Student: The target is bacterial rubredoxin: MASPEEMYQCQTVNCGYSYDPDRGDRKGKIKKGVKFKDLPEDWRCPVCGATVKSFRPLAGPGSVHAENTATSSSAKTETKGTENGMKKYICDICGYVYDPEVGDDAAGIAAGTSFDDLPEDWECPVCGAGKDDFSEV

The starting minibinder is: SPRRREYRRLVRRYNFLLELYRYYRRQLEYNYYYMSPEEREQYRKRLYKARKLLEKLYRKIRALAQ

Predicted complex (target, then binder):
Amino acid sequence: MASPEEMYQCQTVNCGYSYDPDRGDRKGKIKKGVKFKDLPEDWRCPVCGATVKSFRPLAGPGSVHAENTATSSSAKTETKGTENGMKKYICDICGYVYDPEVGDDAAGIAAGTSFDDLPEDWECPVCGAGKDDFSEV
Amino acid sequence: SPRRREYRRLVRRYNFLLELYRYYRRQLEYNYYYMSPEEREQYRKRLYKARKLLEKLYRKIRALAQ
């Protein structure tokens, strides 16, 4: 994997795709060795279709851990305590967000199912983490 | 076959988590001094949890390969 300053992560909610120059993007016809800054302007995230403007570097100025992005300022628009009281939960390992309004169709979990009502053997559909590895958003 | 599909599914998940594990380790190496104490602890917890899950997946993959 390339260094974190050369890797970029899509900031679209529930995407989390990371562009790695050492791997390129086969779907988008990007060869290995192409740096993020050198991507065509019309390149789109292979997962969600967002433009390059939705990406931030994994390290360095403007990174996903800079104070002006994920950790301090955006938390105040949280959906905790929504009108129906169902809370979103995020996987501590991979960042998948369980949204009760959506459920988890692949696991047979209908929309409208609270996180607490998920079976104890339910697993994160992305990485396989158990419920104990999720945190309230 | 269903067994072969499950094997490939587990291998893809394992490789994805290995990439995440290496990413989190690099964050602690490269960005330690720019992180809050809470962020440092978050990455440490992610590394521990990812390692445990990788070990579990490895055992499942080995079992299907036998």

Tutor: Every structure and outcome here is computed rather than measured, with each effect judged by comparing the scores of predicted interfaces.

Student: What happens when the binder takes arginine 13 to threonine and leucine 53 to phenylalanine?

Tutor: The mutant is inferior by the score, so the starting design remains the parent, the best design so far. In the parent, Arg13 and Leu53 both lie against target Cys127 and Gly128, and Leu53 also reaches Ala129. The mutant cannot be placed reliably on the target, and neither mutation can be blamed alone.

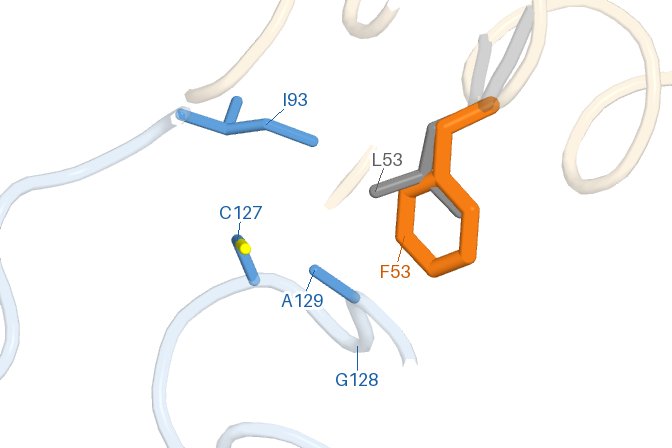
Leucine 53 to phenylalanine is overlaid on the parent's pose, with the old side chain gray, the new one orange, and target Ile93, Cys127, Gly128 and Ala129 blue. Throughout, dashed lines are the polar contacts of just the one model drawn; the text counts only contacts that most of the models share.

Student: How about tyrosine 30 to glutamate, in the first helix?

Tutor: The score is essentially unchanged, and the parent stays. Neither side chain has a consistent partner on the target. The binder shifts, bringing its Phe16 against target Leu58 and its Lys56 into a salt bridge with target Glu123, for no net benefit.

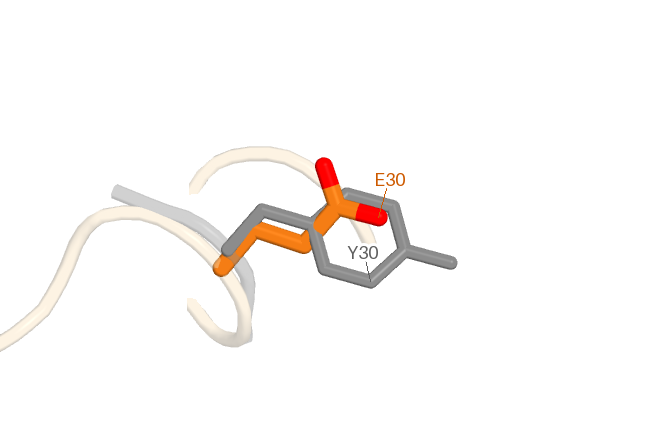
Tyrosine 30 to glutamate is overlaid on the mutant's pose, with no target residue near enough to draw.

Student: And leucine 17 to aspartate with glutamine 27 to methionine?

Tutor: This mutant is superior by the score and becomes the parent. Position 17 touches target Cys127 either way. Gln27 only grazed target Pro4, whereas Met27 settles against Gly16. Binder Tyr23 and Arg26 also gain contact with that glycine, and Arg26 with target Val47. A flexible, nonpolar methionine may help seat this stretch of the first helix, though this comparison cannot separate the mutations.

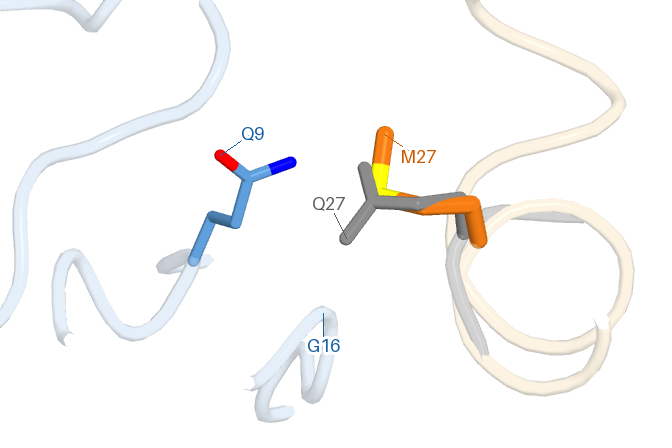
Glutamine 27 to methionine is overlaid on the mutant's pose, beside target Gln9 and Gly16.

Student: What does leucine 53 to methionine do in the second helix?

Tutor: By the score it is inferior, so leucine stays. Leu53 now covers target Ile93, Cys127, Gly128 and Ala129, while methionine keeps only Ile93 and Ala129. Binder Lys45 also loses its salt bridge to target Asp92. Leucine's branched shape probably fills this spot better than a straight chain.

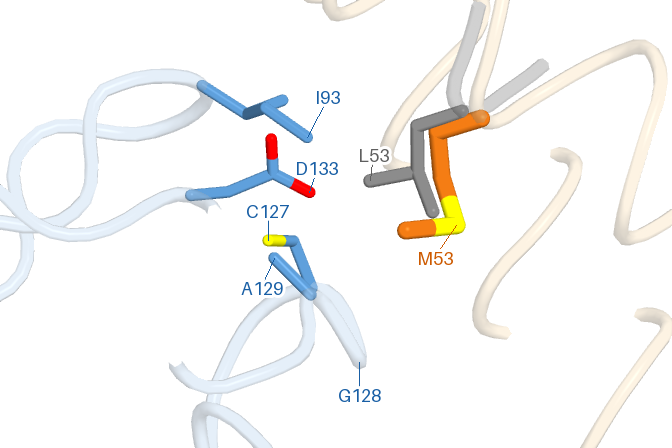
Leucine 53 to methionine appears with target Ile93, Cys127, Gly128, Ala129 and Asp133.

Student: What about leucine 20 to tyrosine?

Tutor: That is far inferior by the score and is dropped. Leu20, midway along the first helix, rests on target Cys94, and the mutant has no trustworthy placement. There may be too little room for a large ring with a polar hydroxyl.

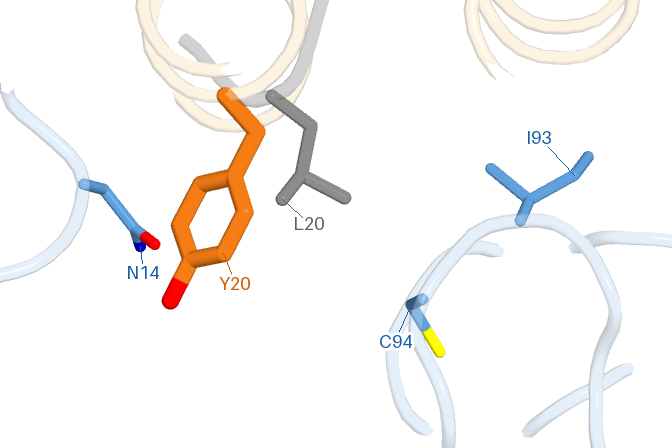
Leucine 20 to tyrosine is overlaid on the parent's pose, near target Asn14, Ile93 and Cys94.

Student: Suppose we combine tyrosine 23 to histidine and glutamate 29 to aspartate?

Tutor: The pair is inferior by the score, and neither is kept. Tyr23 lies across target Asn14, Cys15 and Gly16. Histidine adds a hydrogen bond to the Asn14 backbone but gives up Gly16, and binder Arg26 loses its bond to the target's Cys15 backbone. Asp29 lacks even Glu29's faint contact with target Arg23. The smaller, more polar ring may cover this patch less well, although either mutation could contribute.

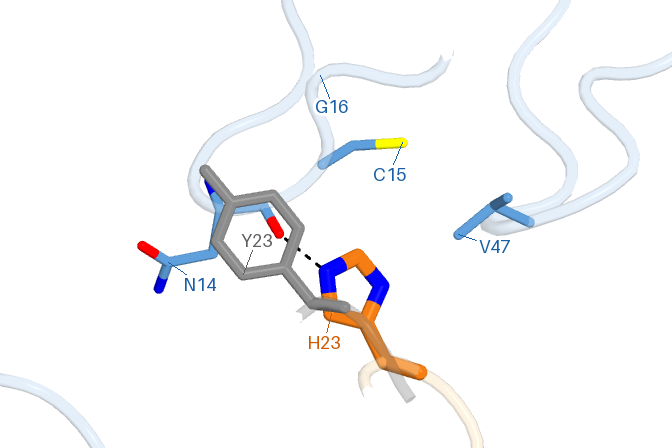
Tyrosine 23 to histidine appears with target Asn14, Cys15, Gly16 and Val47.

Student: And tyrosine 23 to glutamate with asparagine 31 to valine?

Tutor: This is also inferior by the score, leaving the parent in place. The binder moves, and Glu23 hydrogen-bonds to target Ser18 instead of covering the tyrosine's patch. Asn31 had hydrogen bonds to target Gln9, Ser18 and the Gly16 backbone. Valine's side chain cannot make these, and it meets target His65 instead. Either loss could matter.

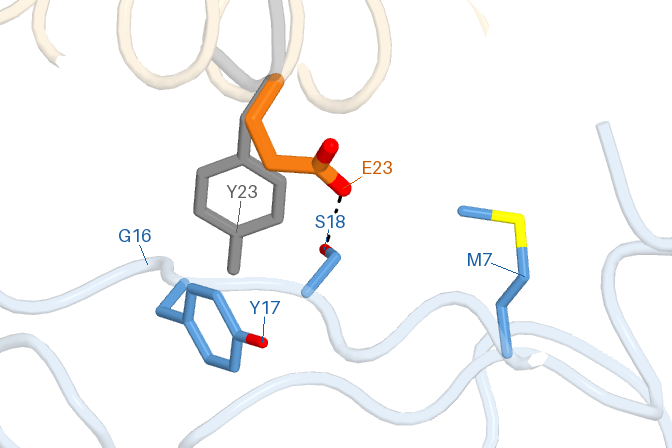
Tyrosine 23 to glutamate is overlaid on the mutant's pose, beside target Met7, Gly16, Tyr17 and Ser18.

Student: How does arginine 13 to phenylalanine fare?

Tutor: It is superior by the score and is carried forward. Arg13 formed a salt bridge with target Glu123, bonded to the Pro125 backbone, and touched Cys127 and Gly128. Phenylalanine gives up the polar links but spreads over the target loop from Pro125 to Gly128, a largely nonpolar surface that seems to suit a broad ring. Binder Arg9 now pairs with Glu123, while binder Lys56 lets go of it.

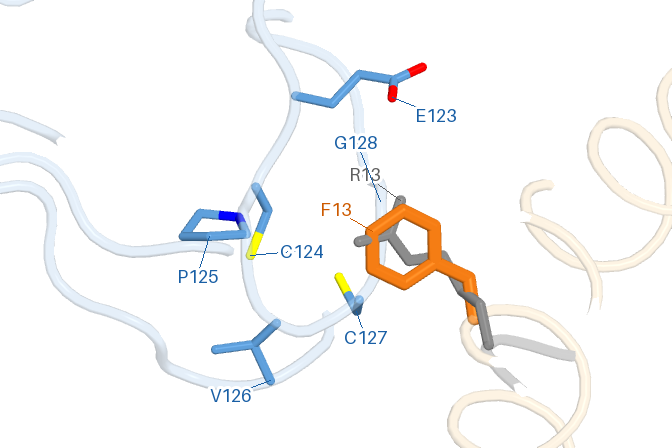
Arginine 13 to phenylalanine appears with the target stretch from Glu123 to Gly128.

Student: What about glutamate 39 to leucine with glutamine 42 to lysine?

Tutor: The mutant is inferior by the score and is set aside. Neither of these second-helix positions steadily touches the target, before or after. Elsewhere, binder Arg26 loses target Cys15 and Gly16, while binder Arg46 gains target Asp92 and Ile93. The contacts offer no clear explanation.

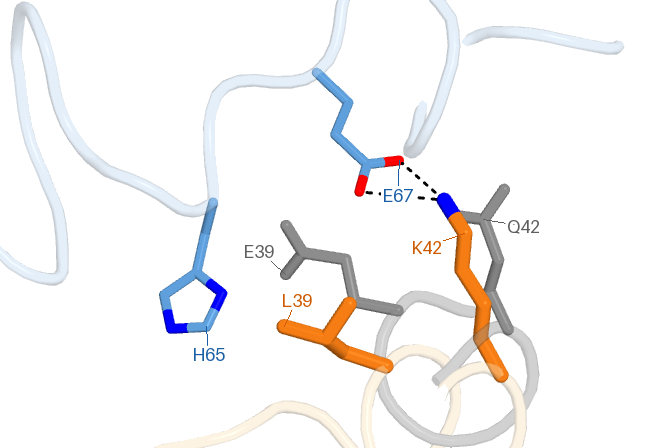
Glutamate 39 to leucine and glutamine 42 to lysine appear with target His65 and Glu67.

Student: And tyrosine 24 to asparagine?

Tutor: It is inferior by the score, so tyrosine remains. Tyr24 hydrogen-bonds to the backbone of target Ile93, whereas asparagine, presumably too short, finds no lasting partner. The binder shifts, and its Tyr23 leaves target Asn14, Cys15 and Gly16, suggesting that Tyr24 helps position the helix.

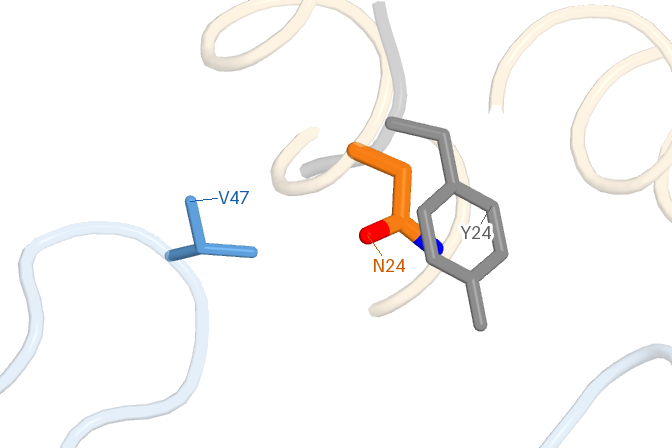
Tyrosine 24 to asparagine is overlaid on the mutant's pose, near target Val47.

Student: What comes of leucine 57 to histidine?

Tutor: The score marks it as inferior, and it is not kept. Leu57, in the second helix, only brushes target Cys127. Histidine rests on target Gly128, and other contacts appear, though binder Lys49 stops leaning on target Asp92. The contacts don't explain the decline. Perhaps leucine helps hold the binder's helices together.

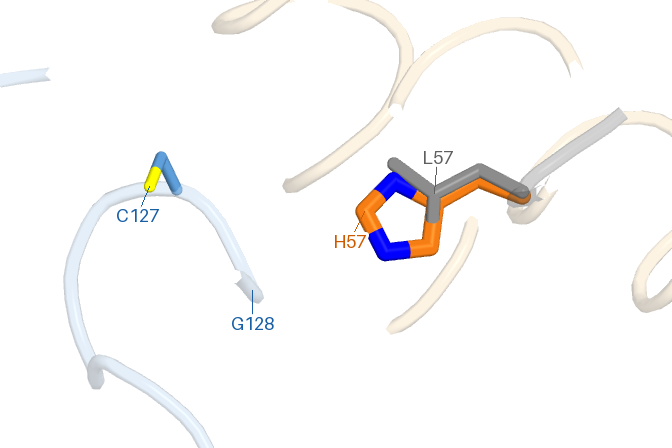
Leucine 57 to histidine appears with target Cys127 and Gly128.

Student: How about tyrosine 23 to methionine?

Tutor: This mutant is superior by the score and is the new parent. Met23 keeps target Asn14 but trades Cys15 and Gly16 for Val47 and Cys48. Binder Arg26 gives up its bonds to the target backbone at Asn14 and Cys15 and bonds at Val47, while binder Tyr24 gains contact with Asn14. Together with the histidine and glutamate mutants, this hints that position 23 prefers a pliable, nonpolar side chain.

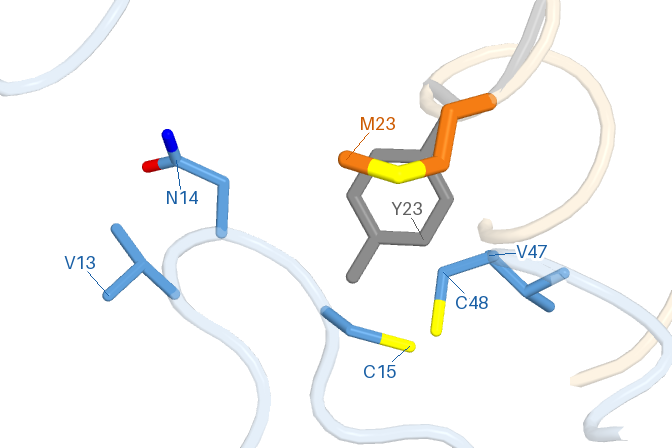
Tyrosine 23 to methionine is overlaid on the mutant's pose, beside target Val13, Asn14, Cys15, Val47 and Cys48.

Student: What does arginine 9 to isoleucine do?

Tutor: It is inferior by the score, so arginine stays. Arg9, early in the first helix, makes a salt bridge with target Glu123, while isoleucine has no stable contact. Losing the charge pair is the likely cost.

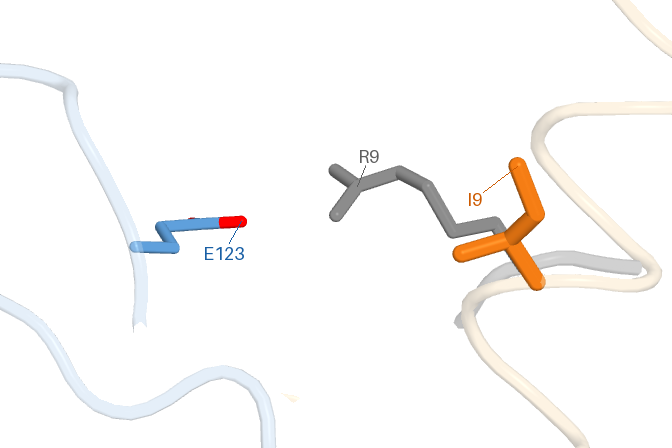
Arginine 9 to isoleucine appears with target Glu123.

Student: And methionine 27 to glutamine, the starting residue?

Tutor: The reversal is far inferior by the score, and methionine is retained. Met27 now nestles among target Cys15, Gly16, Tyr17 and Val47. Glutamine keeps only Cys15, adding a hydrogen bond to its backbone. This isolates the value of Met27 in this parent. Since the side chains are similar in length, nonpolar packing is probably what counts.

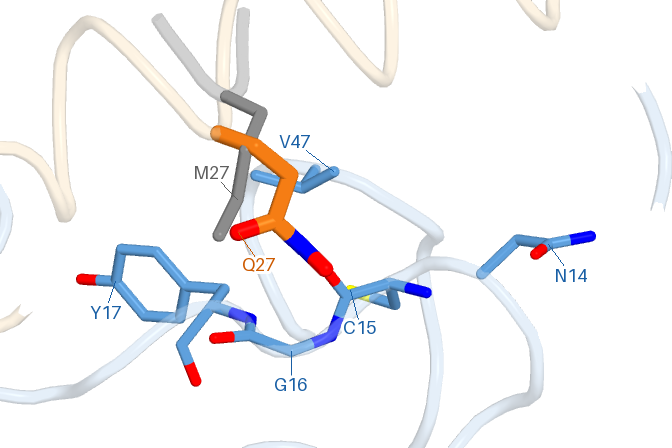
Methionine 27 to glutamine appears with target Asn14, Cys15, Gly16, Tyr17 and Val47.

Student: What about arginine 26 to isoleucine?

Tutor: By the score this is inferior, and the parent stands. Arg26 sits close to the positive charge of target Lys27, but it also hydrogen-bonds to the target backbone at Pro46 and Val47. Isoleucine preserves only the packing against Val47. Those bonds apparently outweigh any repulsion.

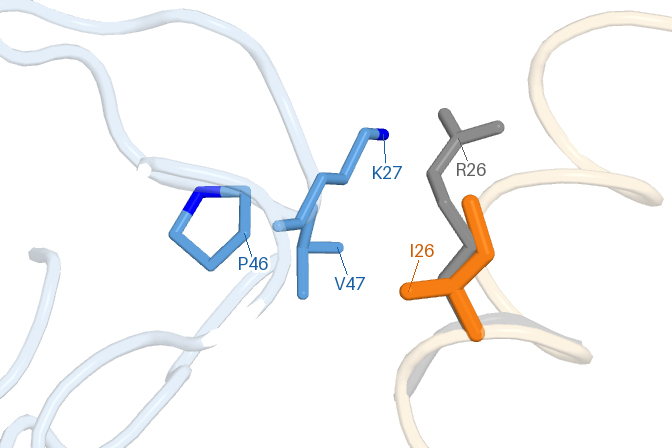
Arginine 26 to isoleucine appears with target Lys27, Pro46 and Val47.

Student: And arginine 26 to methionine with lysine 49 to tryptophan?

Tutor: That combination is far inferior by the score and is discarded. Its position on the target is too uncertain to read contacts from. Methionine cannot supply Arg26's hydrogen bonds, and tryptophan cannot replace Lys49's salt bridges to target Asp92 and Asp133. Both losses may contribute.

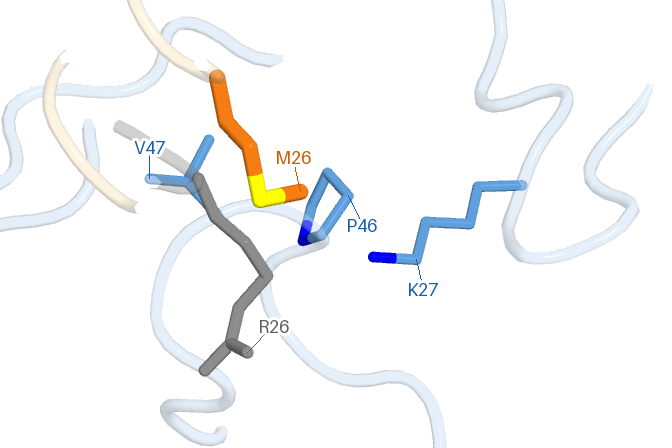
Arginine 26 to methionine appears with target Lys27, Pro46 and Val47.

Student: How do phenylalanine 13 to isoleucine and tyrosine 34 to glutamine fare together?

Tutor: They are inferior by the score, so both rings stay. Of the target loop that Phe13 covered, isoleucine touches only Cys127. Tyr34, late in the first helix, lies against target Met1, Met7, Ser18, Asp20 and Arg23, and hydrogen-bonds to Asp20. Glutamine keeps just Ser18 and Asp20, bonding to the Ser18 backbone. Reduced coverage at either site could explain the result.

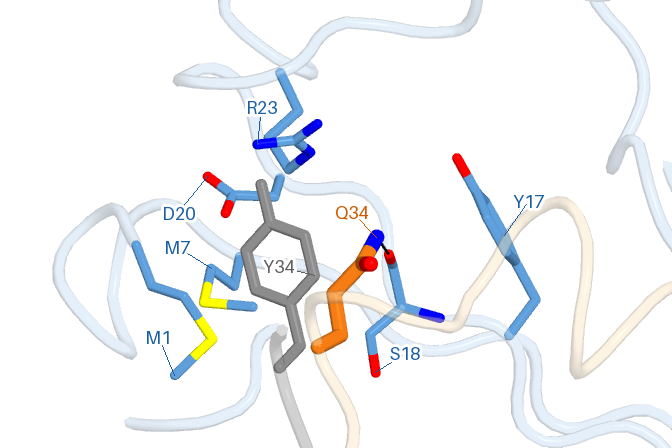
Tyrosine 34 to glutamine appears with target Met1, Met7, Tyr17, Ser18, Asp20 and Arg23.

Student: What does tyrosine 30 to glutamate do in the present parent?

Tutor: Here it is inferior by the score and is not adopted. Tyr30 now lies against target Tyr17, Lys27 and Pro46. Glutamate leaves these for target Arg23, where a backbone hydrogen bond persists, and binder Met23 loses target Cys48. The same mutation was about neutral earlier, probably because the ring had no steady partner then.

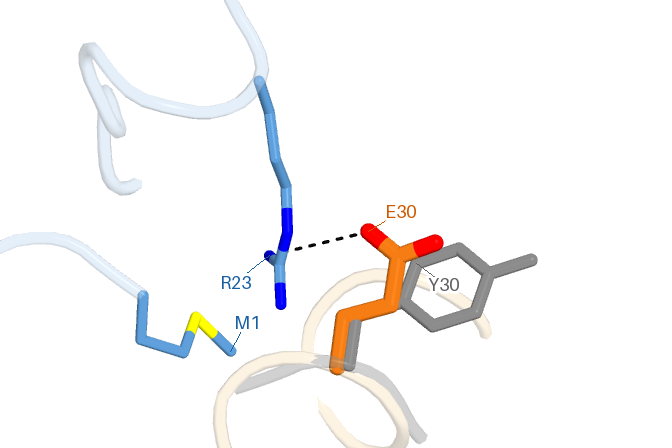
Tyrosine 30 to glutamate is overlaid on the mutant's pose, beside target Met1 and Arg23.

Student: Which design is best overall?

Tutor: The current parent, which is far superior to the start by the score and has a confidently predicted interface. It carries arginine 13 to phenylalanine, leucine 17 to aspartate, tyrosine 23 to methionine and glutamine 27 to methionine.

Its sequence is: SPRRREYRRLVRFYNFDLELYRMYRRMLEYNYYYMSPEEREQYRKRLYKARKLLEKLYRKIRALAQ

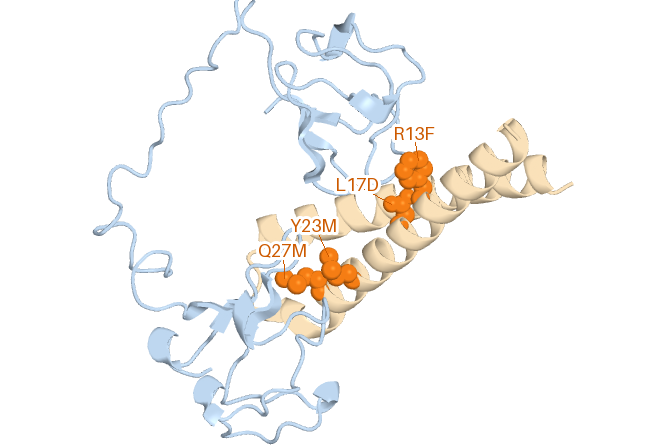
The whole final complex shows the target in pale blue, the binder in pale orange, and side chains that differ from the start as orange spheres.

Student: So what does this target want from a binder?

Tutor: The predictions favor nonpolar side chains against its cysteine-bearing loops. That means an aromatic ring at binder position 13 over target Pro125 to Gly128, leucine at 20 and 53 beside target Ile93, and methionine at 23 and 27 around target Val47. Asp17 is never tested alone, so its contribution is unknown.

They also favor tyrosine at 24 to reach the target's Ile93 backbone, tyrosine at 30 for broad packing, arginine at 26 to bond with the target backbone at Pro46 and Val47, and a positive charge at 9 facing target Glu123. Binder Asn31, Tyr34 and Lys49 look useful for hydrogen bonds, coverage and salt bridges respectively, though that evidence comes from paired mutations.

The predictions argue against a bulky ring at 20, methionine at 53, polar replacements at 23 or 27, shrinking the aromatic residues at 13, 24, 30 or 34, and making the charged contacts nonpolar. In these models, a new hydrogen bond does not necessarily repay lost packing.